Researcher: The target is a monooxygenase from Corallincola, possibly a single domain of it.

Target sequence: MTDVILEIHFHSRGPWHQQLEDACRGLAEEIAQAPGLKWKIWTENRDTRLAGGIYLFANEADAEDFLLAHRKRLEALGVTEFESHLYEVNEQLSLITRAPL

Starting minibinder: NRRARRLLRRFLRAARDDPWLRRQARFMRRAFEDFLRENEDDEDDEDNEETLIWILRLIYMMLALNAARQARRRRRRRQ

Folding the sequences together gives this model.
């Protein structure tokens, strides 16, 4: 099984920064329980109005299962158009640059 | 804002009886109240209105997530 990266981002009008942290702490705790998830980096860019995350999963199947479930969560939040991309990890190059695999 | 306050009160009421919700409620109440305070003079701003709606939807999602968590705990106890 090969580690995979799931990249998700979508347009957001807010909240940002501390308000995002306070609003999403419970969602983060739920995401932390996702099968196969090694870590997630939460990303936000208020200037371009993009929010999302970079996730490392232990295998592609777990990442795909998460995306299916998370799409429903995002739809419930009113996000109907978002980009998602799934990548294999080049382990050797990533380790040279000290990726936390 | 009347619907927003009503939803927040329902959330806080549900939070009384559930430790996980109680913890989330403290943070989400702060996010809601800080947002309203910080945007008092801009309340007709379209971005601020959409952000408030997003926060309210997240409150609703926390209620749904807690129900799912409780259902998982009940299944484990029966097995």
């Amino acid at each position: 099984m090969t580690d995979v990266i799931l990249e998700i981002h979508f347009h957001s009008r807010g909240p940002w920064h501390q308000q995002l942290e306070d609003a999403c702490r419970g969602l983060a705790e739920e995401i932390a329980q996702a099968p196969g998830l090694k870590w997630k980096i939460w990303t936000e860019n208020r200037d371009t109005r993009l929010a999302g995350g970079i996730y490392l999963f232990a295998n592609e199947a777990d990442a795909e299962d998460f995306l299916l479930a998370h799409r429903k969560r995002l739809e419930a939040l009113g996000v109907t158009e978002f980009e998602s991309h799934l990548y294999e990890v080049n382990e050797q190059l990533s380790l040279i640059t000290r990726a936390p695999l | 804002n009347r619907r927003a306050r009503r939803l927040l009160r329902r959330f806080l009421r549900a939070a009384r009886d559930d430790p996980w919700l109680r913890r989330q409620a403290r943070f989400m109440r702060r996010a809601f109240e800080d947002f309203l305070r910080e945007n008092e003079d801009d309340e007709d701003d379209e971005d601020n209105e959409e952000t408030l709606i997003w926060i309210l939807r997240l409150i609703y999602m926390m209620l749904a997530l807690n129900a799912a968590r409780q259902a998982r705990r009940r299944r484990r106890r029966r097995q």

Modeller: All structures and binding outcomes here come from computation rather than measurement.

Researcher: The first mutant swaps the binder's Met28 to Val. In helix 2, that methionine rests against the target's Ala23. What happens?

Modeller: The swap is computed to be unfavorable, and we keep the starting design. No reliable bound arrangement emerges. Valine is shorter and less suited to a helix, so it may fail to cover Ala23.

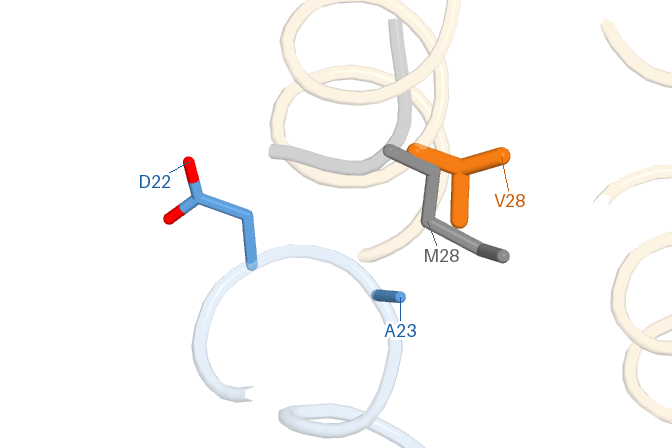
Met28 to Val near the target's Asp22 and Ala23, with the old side chain in gray, the new one in orange and target residues in blue. The close-ups each come from a single predicted structure, whose polar contacts are dashed; some don't hold up in repeat predictions, and the text doesn't count them.

Researcher: What about Leu58 to Met, in binder helix 3? The leucine touches the target's Ala23, Cys24 and Leu77.

Modeller: The modelled interface improves, making this the running best. Met58 lies against the target's Leu27 and Leu77, while the binder's Trp54 picks up Ala23. A flexible, unbranched side chain probably fits this hydrophobic patch more easily.

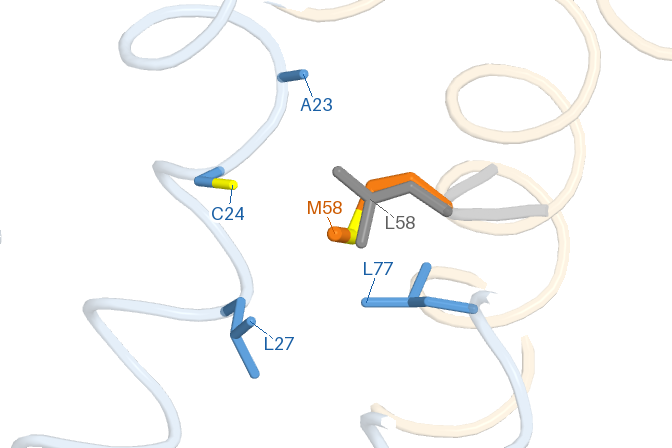
Leu58 to Met, with the target's Ala23, Cys24, Leu27 and Leu77.

Researcher: The binder's Asp34, in helix 2, sits close to another negative charge, the target's Asp22. How does Asp34 to Ser fare?

Modeller: It is predicted to bind more tightly, so Ser34 joins Met58 in the running best. Serine hydrogen-bonds to the target's Gln19, which the binder's Ala31 now touches too. Relief from repulsion and the new bond likely outweigh a lost hydrogen bond between binder Gln24 and target Glu29.

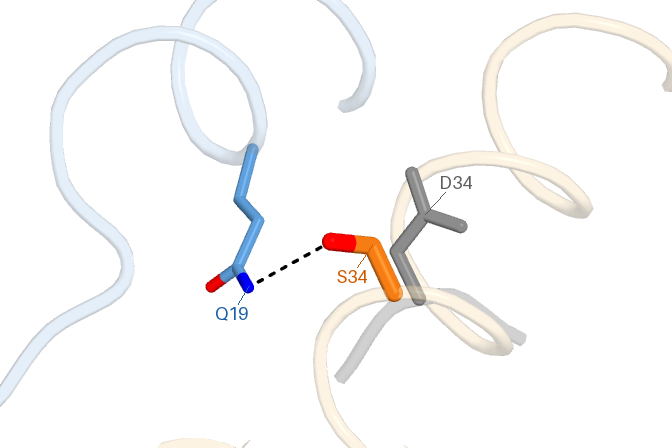
Asp34 to Ser beside the target's Gln19.

Researcher: Suppose we swap Met58 to Val. In the running best, the methionine's steady partner is the target's Leu77.

Modeller: The modelled interaction gets much weaker, and methionine stays. Valine only grazes Leu77. The binder's Glu50 gains a salt bridge to target Arg13, but binder Asp47 and Thr51 lose contacts with that arginine. Since leucine and methionine both do better, this position seems to need reach.

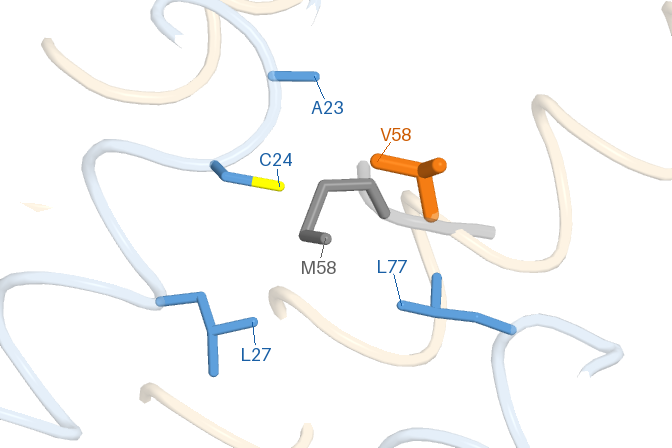
Met58 to Val among the target's Ala23, Cys24, Leu27 and Leu77.

Researcher: Another mutant combines Glu50 to Met, Met58 to Arg and Arg72 to Asn, all in helix 3. The old residues respectively touch the target's Arg13, touch Leu77 and form a salt bridge with Glu30.

Modeller: This is expected to hurt badly, so none is kept. The binder has no dependable placement. Putting a charge into the hydrophobic patch is a plausible cause, but a salt bridge goes too, and the effects can't be separated.

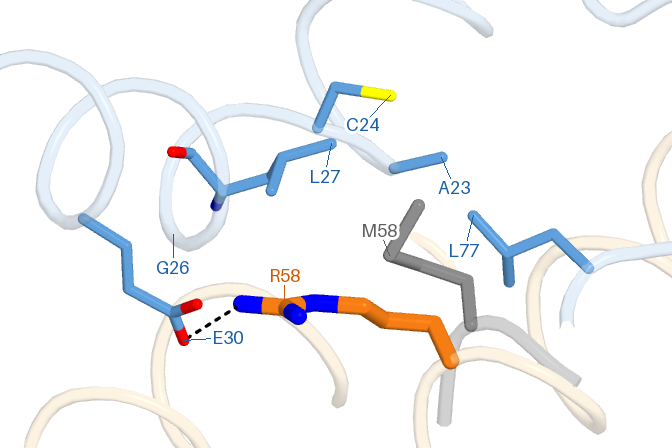
Met58 to Arg, with target residues including Ala23, Leu27, Glu30 and Leu77.

Researcher: And Ser34 to Asn, where the binder's serine hydrogen-bonds to the target's Gln19?

Modeller: The modelled interface deteriorates sharply, and we keep serine. Asparagine finds no lasting partner, and the binder's Ala31 and Glu38 also let go of Gln19, although binder Gln24 regains its bond to target Glu29. Removing aspartate's charge is apparently not enough: serine's small size or its hydroxyl probably matters too.

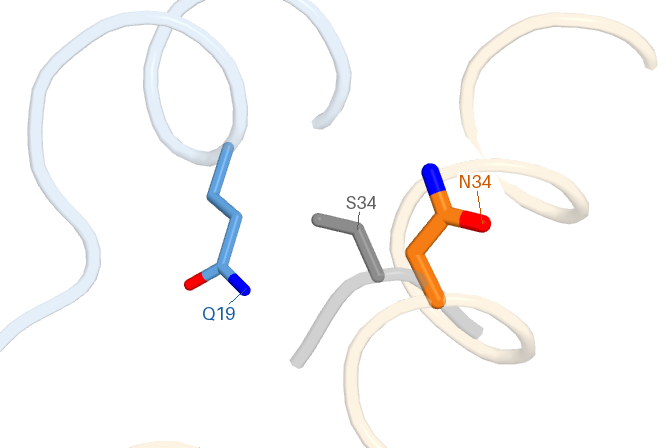
Ser34 to Asn next to the target's Gln19.

Researcher: Take Met28 to Leu, Glu38 to Lys and Leu65 to Ile together. On the target, Met28 touches Ala23, Glu38 hydrogen-bonds to Gln19, and Leu65, from helix 3, leans on Glu30.

Modeller: That mutant is predicted to bind more weakly and is dropped. Leu28 just brushes the target's Asp22 and Ala23, while Lys38 gives up the hydrogen bond and approaches the positive target Arg46. Ile65 keeps Glu30 and adds target Leu27. Looser packing and repulsion could both contribute, but no single swap can be blamed.

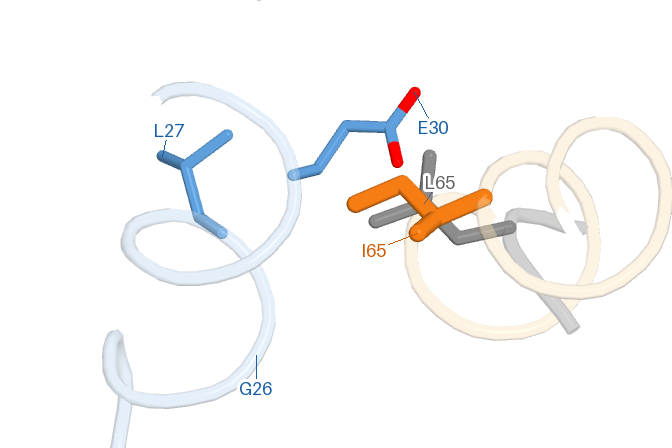
Leu65 to Ile, with the target's Gly26, Leu27 and Glu30.

Researcher: What of Arg30 to Tyr, Glu46 to Asp and Leu65 to Arg? The binder's Arg30 forms a salt bridge with target Asp22, though near target Arg25. Glu46 pairs with target Arg13, and Leu65 touches target Glu30.

Modeller: The combination is computed to be strongly unfavorable, leaving the running best unchanged. It gives no trustworthy complex. Tyrosine cannot replace the charge pair, aspartate has less reach, and arginine brings charge to a packing position; any of these might be responsible.

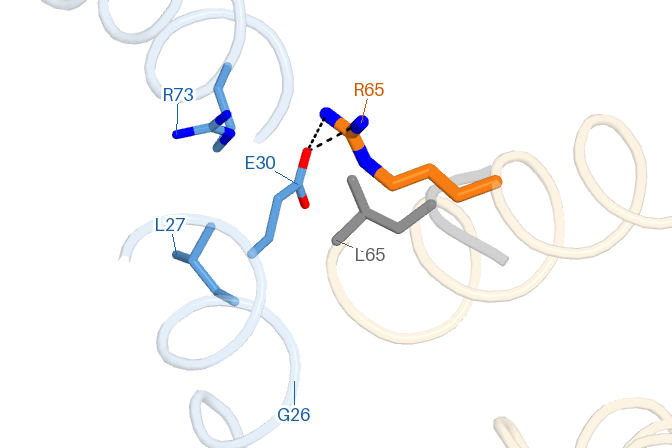
Leu65 to Arg near the target's Gly26, Leu27, Glu30 and Arg73.

Researcher: In binder helix 2, Arg23 makes a salt bridge with the target's Glu29. What does Arg23 to Leu do?

Modeller: Predicted binding stays about the same, and arginine is retained. Leucine has no consistent target contact, while the binder's Leu65 gains target Leu27. The salt bridge may be worth little, as is common where water competes for the charges.

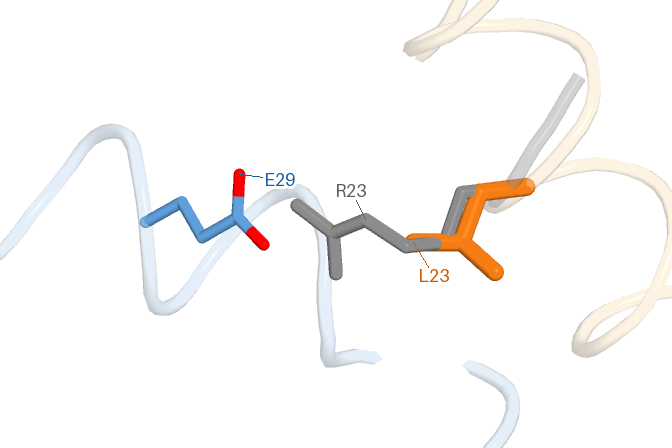
Arg23 to Leu beside the target's Glu29.

Researcher: Consider Thr51 to Val in helix 3. The threonine hydrogen-bonds to the backbone of the target's Arg13 and lies against Gly14 and Pro15.

Modeller: The modelled interaction gets stronger, and Val51 enters the running best. It nestles against Arg13, Gly14 and Pro15. Valine has nearly threonine's shape, with a methyl in place of the hydroxyl, so this loop seems to reward nonpolar contact more than that hydrogen bond.

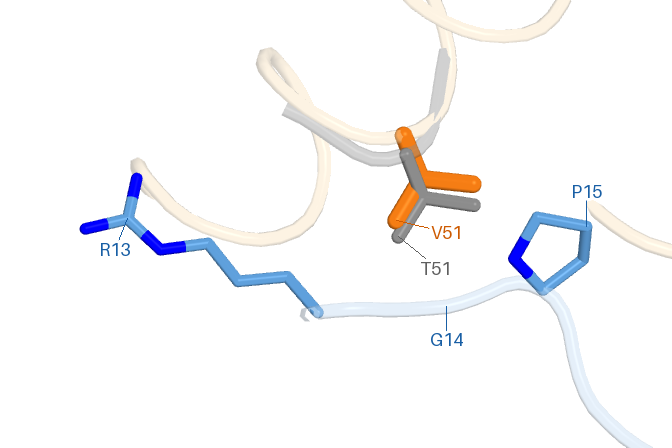
Thr51 to Val against the target's Arg13, Gly14 and Pro15.

Researcher: The binder's Phe35, in helix 2, packs against the target's Gln19. How about Phe35 to Tyr?

Modeller: That is expected to hurt, so phenylalanine remains. Tyrosine still touches Gln19, but the binder's Ala31 and Ser34 lose their packing against it, even as Met58 gains target Leu27. The added hydroxyl may disturb the close fit around the glutamine.

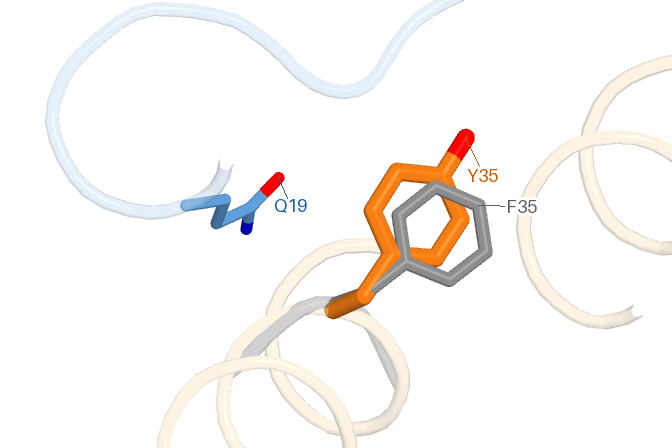
Phe35 to Tyr, with the target's Gln19.

Researcher: What follows from Arg57 to Leu? This helix 3 arginine lies against the target's Leu77 and hydrogen-bonds to its backbone.

Modeller: The mutant is predicted to bind far more weakly, and we keep Arg57. No convincing docked structure appears, so the cause is uncertain. Leu77 ends a target helix, where exposed backbone carbonyls could suit a long, positive side chain better than leucine.

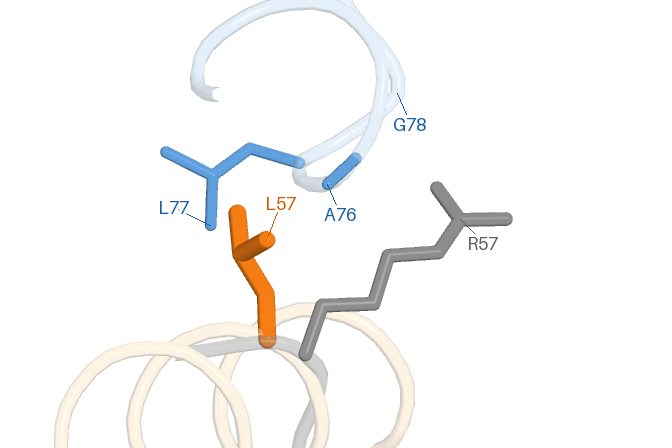
Arg57 to Leu, laid onto the earlier design's pose, with the target's Ala76, Leu77 and Gly78.

Researcher: A turn along that binder helix, Met61 touches the target's Arg73 and Leu77. What about Met61 to Leu?

Modeller: The modelled interface is essentially unchanged, and the swap is not adopted. Leucine, similarly hydrophobic, keeps the same partners. The binder's Arg57 loses its backbone hydrogen bond to Leu77, which suggests that this bond alone doesn't explain the arginine's value.

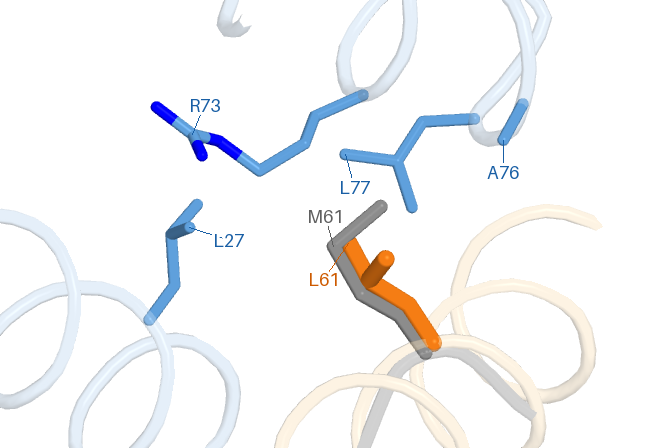
Met61 to Leu among the target's Leu27, Arg73, Ala76 and Leu77.

Researcher: And Arg78 to Gln, near the binder's C-terminus, where the arginine has no regular contact with the target?

Modeller: It is computed to be neutral, so the running best stands. Glutamine doesn't engage the target either, and the position is probably too remote to matter.

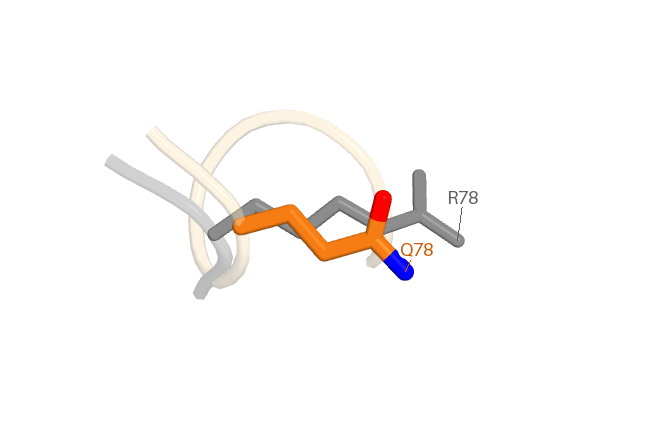
Arg78 to Gln, with no target residue close enough to draw.

Researcher: Now Arg23 to Lys, Gln24 to His and Arg57 to Asp in one mutant. Arg23 pairs with the target's Glu29, Gln24 rests on target Gly26 and bonds to its backbone, and Arg57 holds target Leu77.

Modeller: The modelled interaction weakens greatly, and all are discarded. The complex can't be placed with confidence. I suspect Asp57, since losing that arginine is costly alone whereas position 23 tolerates leucine. But histidine might also fit poorly against Gly26.

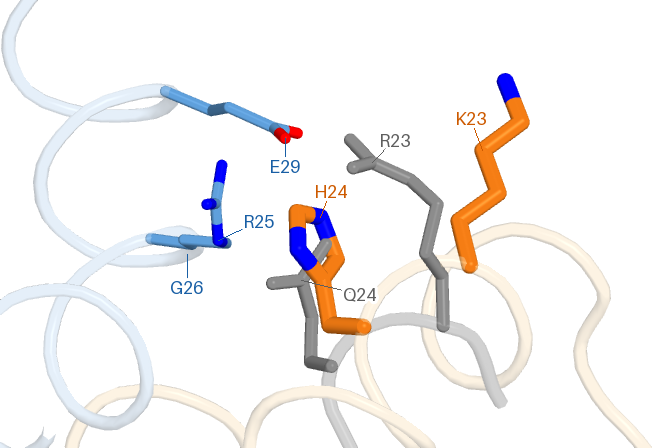
Gln24 to His and Arg23 to Lys, laid onto the earlier design's pose, with the target's Arg25, Gly26 and Glu29.

Researcher: The binder's Leu56 is in helix 3 and has no stable target partner. What happens with Leu56 to Ile?

Modeller: It is expected to make little difference, and leucine stays. Isoleucine likewise remains clear of the target, so the interface presumably doesn't sense the change in branching.

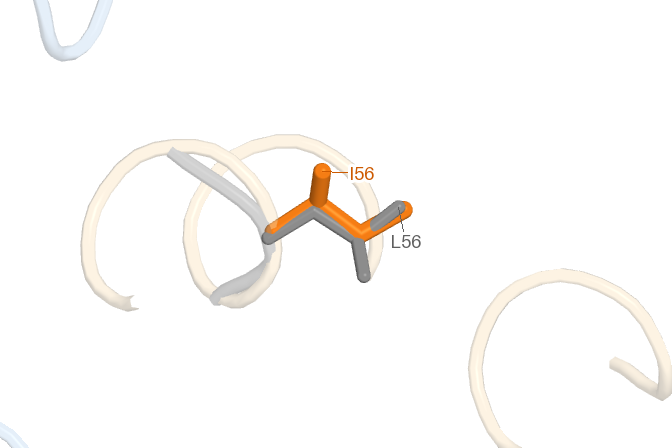
Leu56 to Ile, with no target residue near enough to show.

Researcher: How does Met61 to Asn go, given the methionine's contacts with the target's Arg73 and Leu77?

Modeller: The modelled interface deteriorates, so we don't take it. Asparagine keeps Arg73 but loses Leu77. With methionine and leucine about equal here, the position appears to need a hydrophobic side chain large enough to cover Leu77.

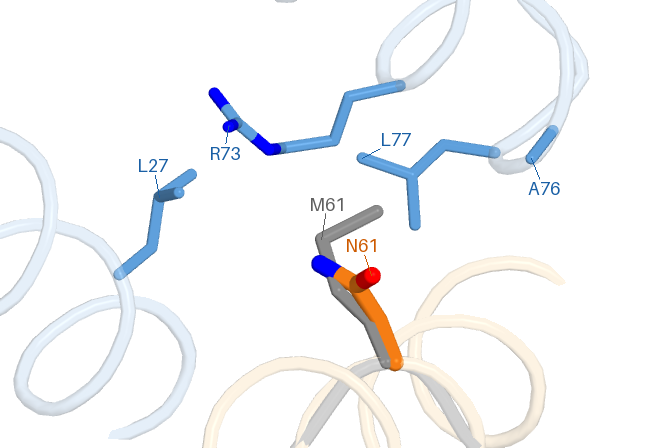
Met61 to Asn near the target's Leu27, Arg73, Ala76 and Leu77.

Researcher: Take Asn48 to Val, Met61 to Leu and Met62 to Leu, all in helix 3. Asn48 has no persistent target contact, Met61 touches the target's Arg73 and Leu77, and Met62 touches its Gly26 and Leu27.

Modeller: Together they are computed to be favorable and are carried forward. Val48 stays off the target, Leu61 keeps the same partners, and Leu62 retains only Gly26. The binder's Arg57 again loses its backbone hydrogen bond. These contacts don't explain the gain. Leu61 alone is neutral, so the other swaps or the combination presumably account for it.

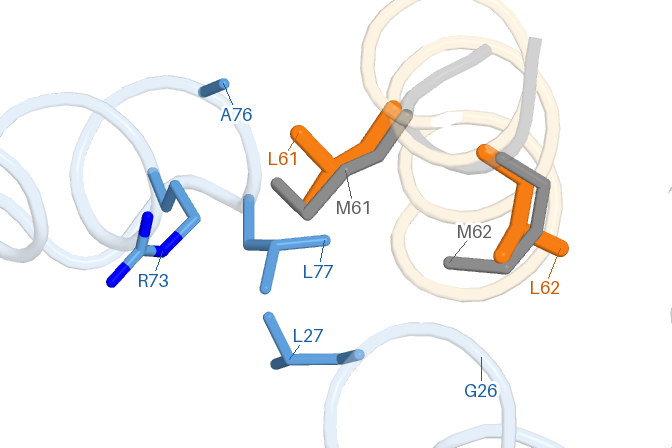
Met61 to Leu and Met62 to Leu, with the target's Gly26, Leu27, Arg73, Ala76 and Leu77.

Researcher: Which design is best overall?

Modeller: That last mutant, which carries Ser34, Val48, Val51, Met58, Leu61 and Leu62. It is predicted to bind far more tightly than the starting design, with a confidently modelled interface.

Final sequence: NRRARRLLRRFLRAARDDPWLRRQARFMRRAFESFLRENEDDEDDEDVEEVLIWILRMIYLLLALNAARQARRRRRRRQ

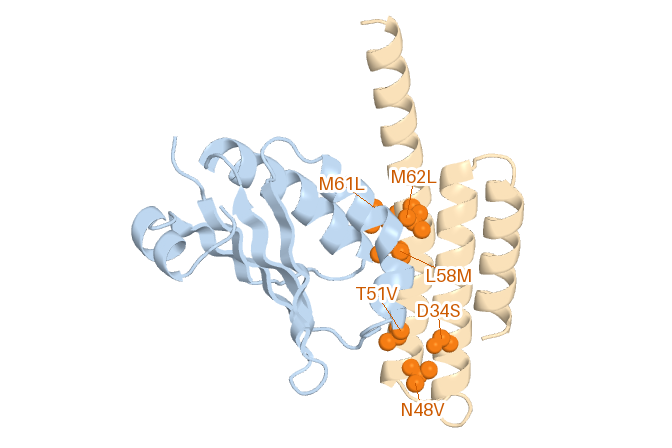
The whole final complex, with the target in pale blue, the binder in pale orange and side chains that differ from the start as orange spheres.

Researcher: So what does this target want from a binder?

Modeller: The predictions favor a hydrophobic face on helix 3, covering the target's Pro15, Ala23, Cys24, Leu27 and Leu77. That means methionine at binder position 58, methionine or leucine at 61, and valine at 51 against the loop, alongside Trp54, which is never varied. They also favor arginine at 57, beside target Leu77.

On helix 2, they favor Met28 over the target's Ala23, and a small serine at 34 with Phe35 around the target's Gln19. Binder Glu38 bonds to that glutamine too, while binder Arg30, Asp47 and Arg72 pair with target Asp22, Arg13 and Glu30 respectively, though none is tested alone. Binder positions 23, 56 and 78 tolerate the single swaps tried.

The predictions argue against valine at 28 or 58, aspartate or asparagine at 34, tyrosine at 35, leucine at 57 and a short polar side chain at 61.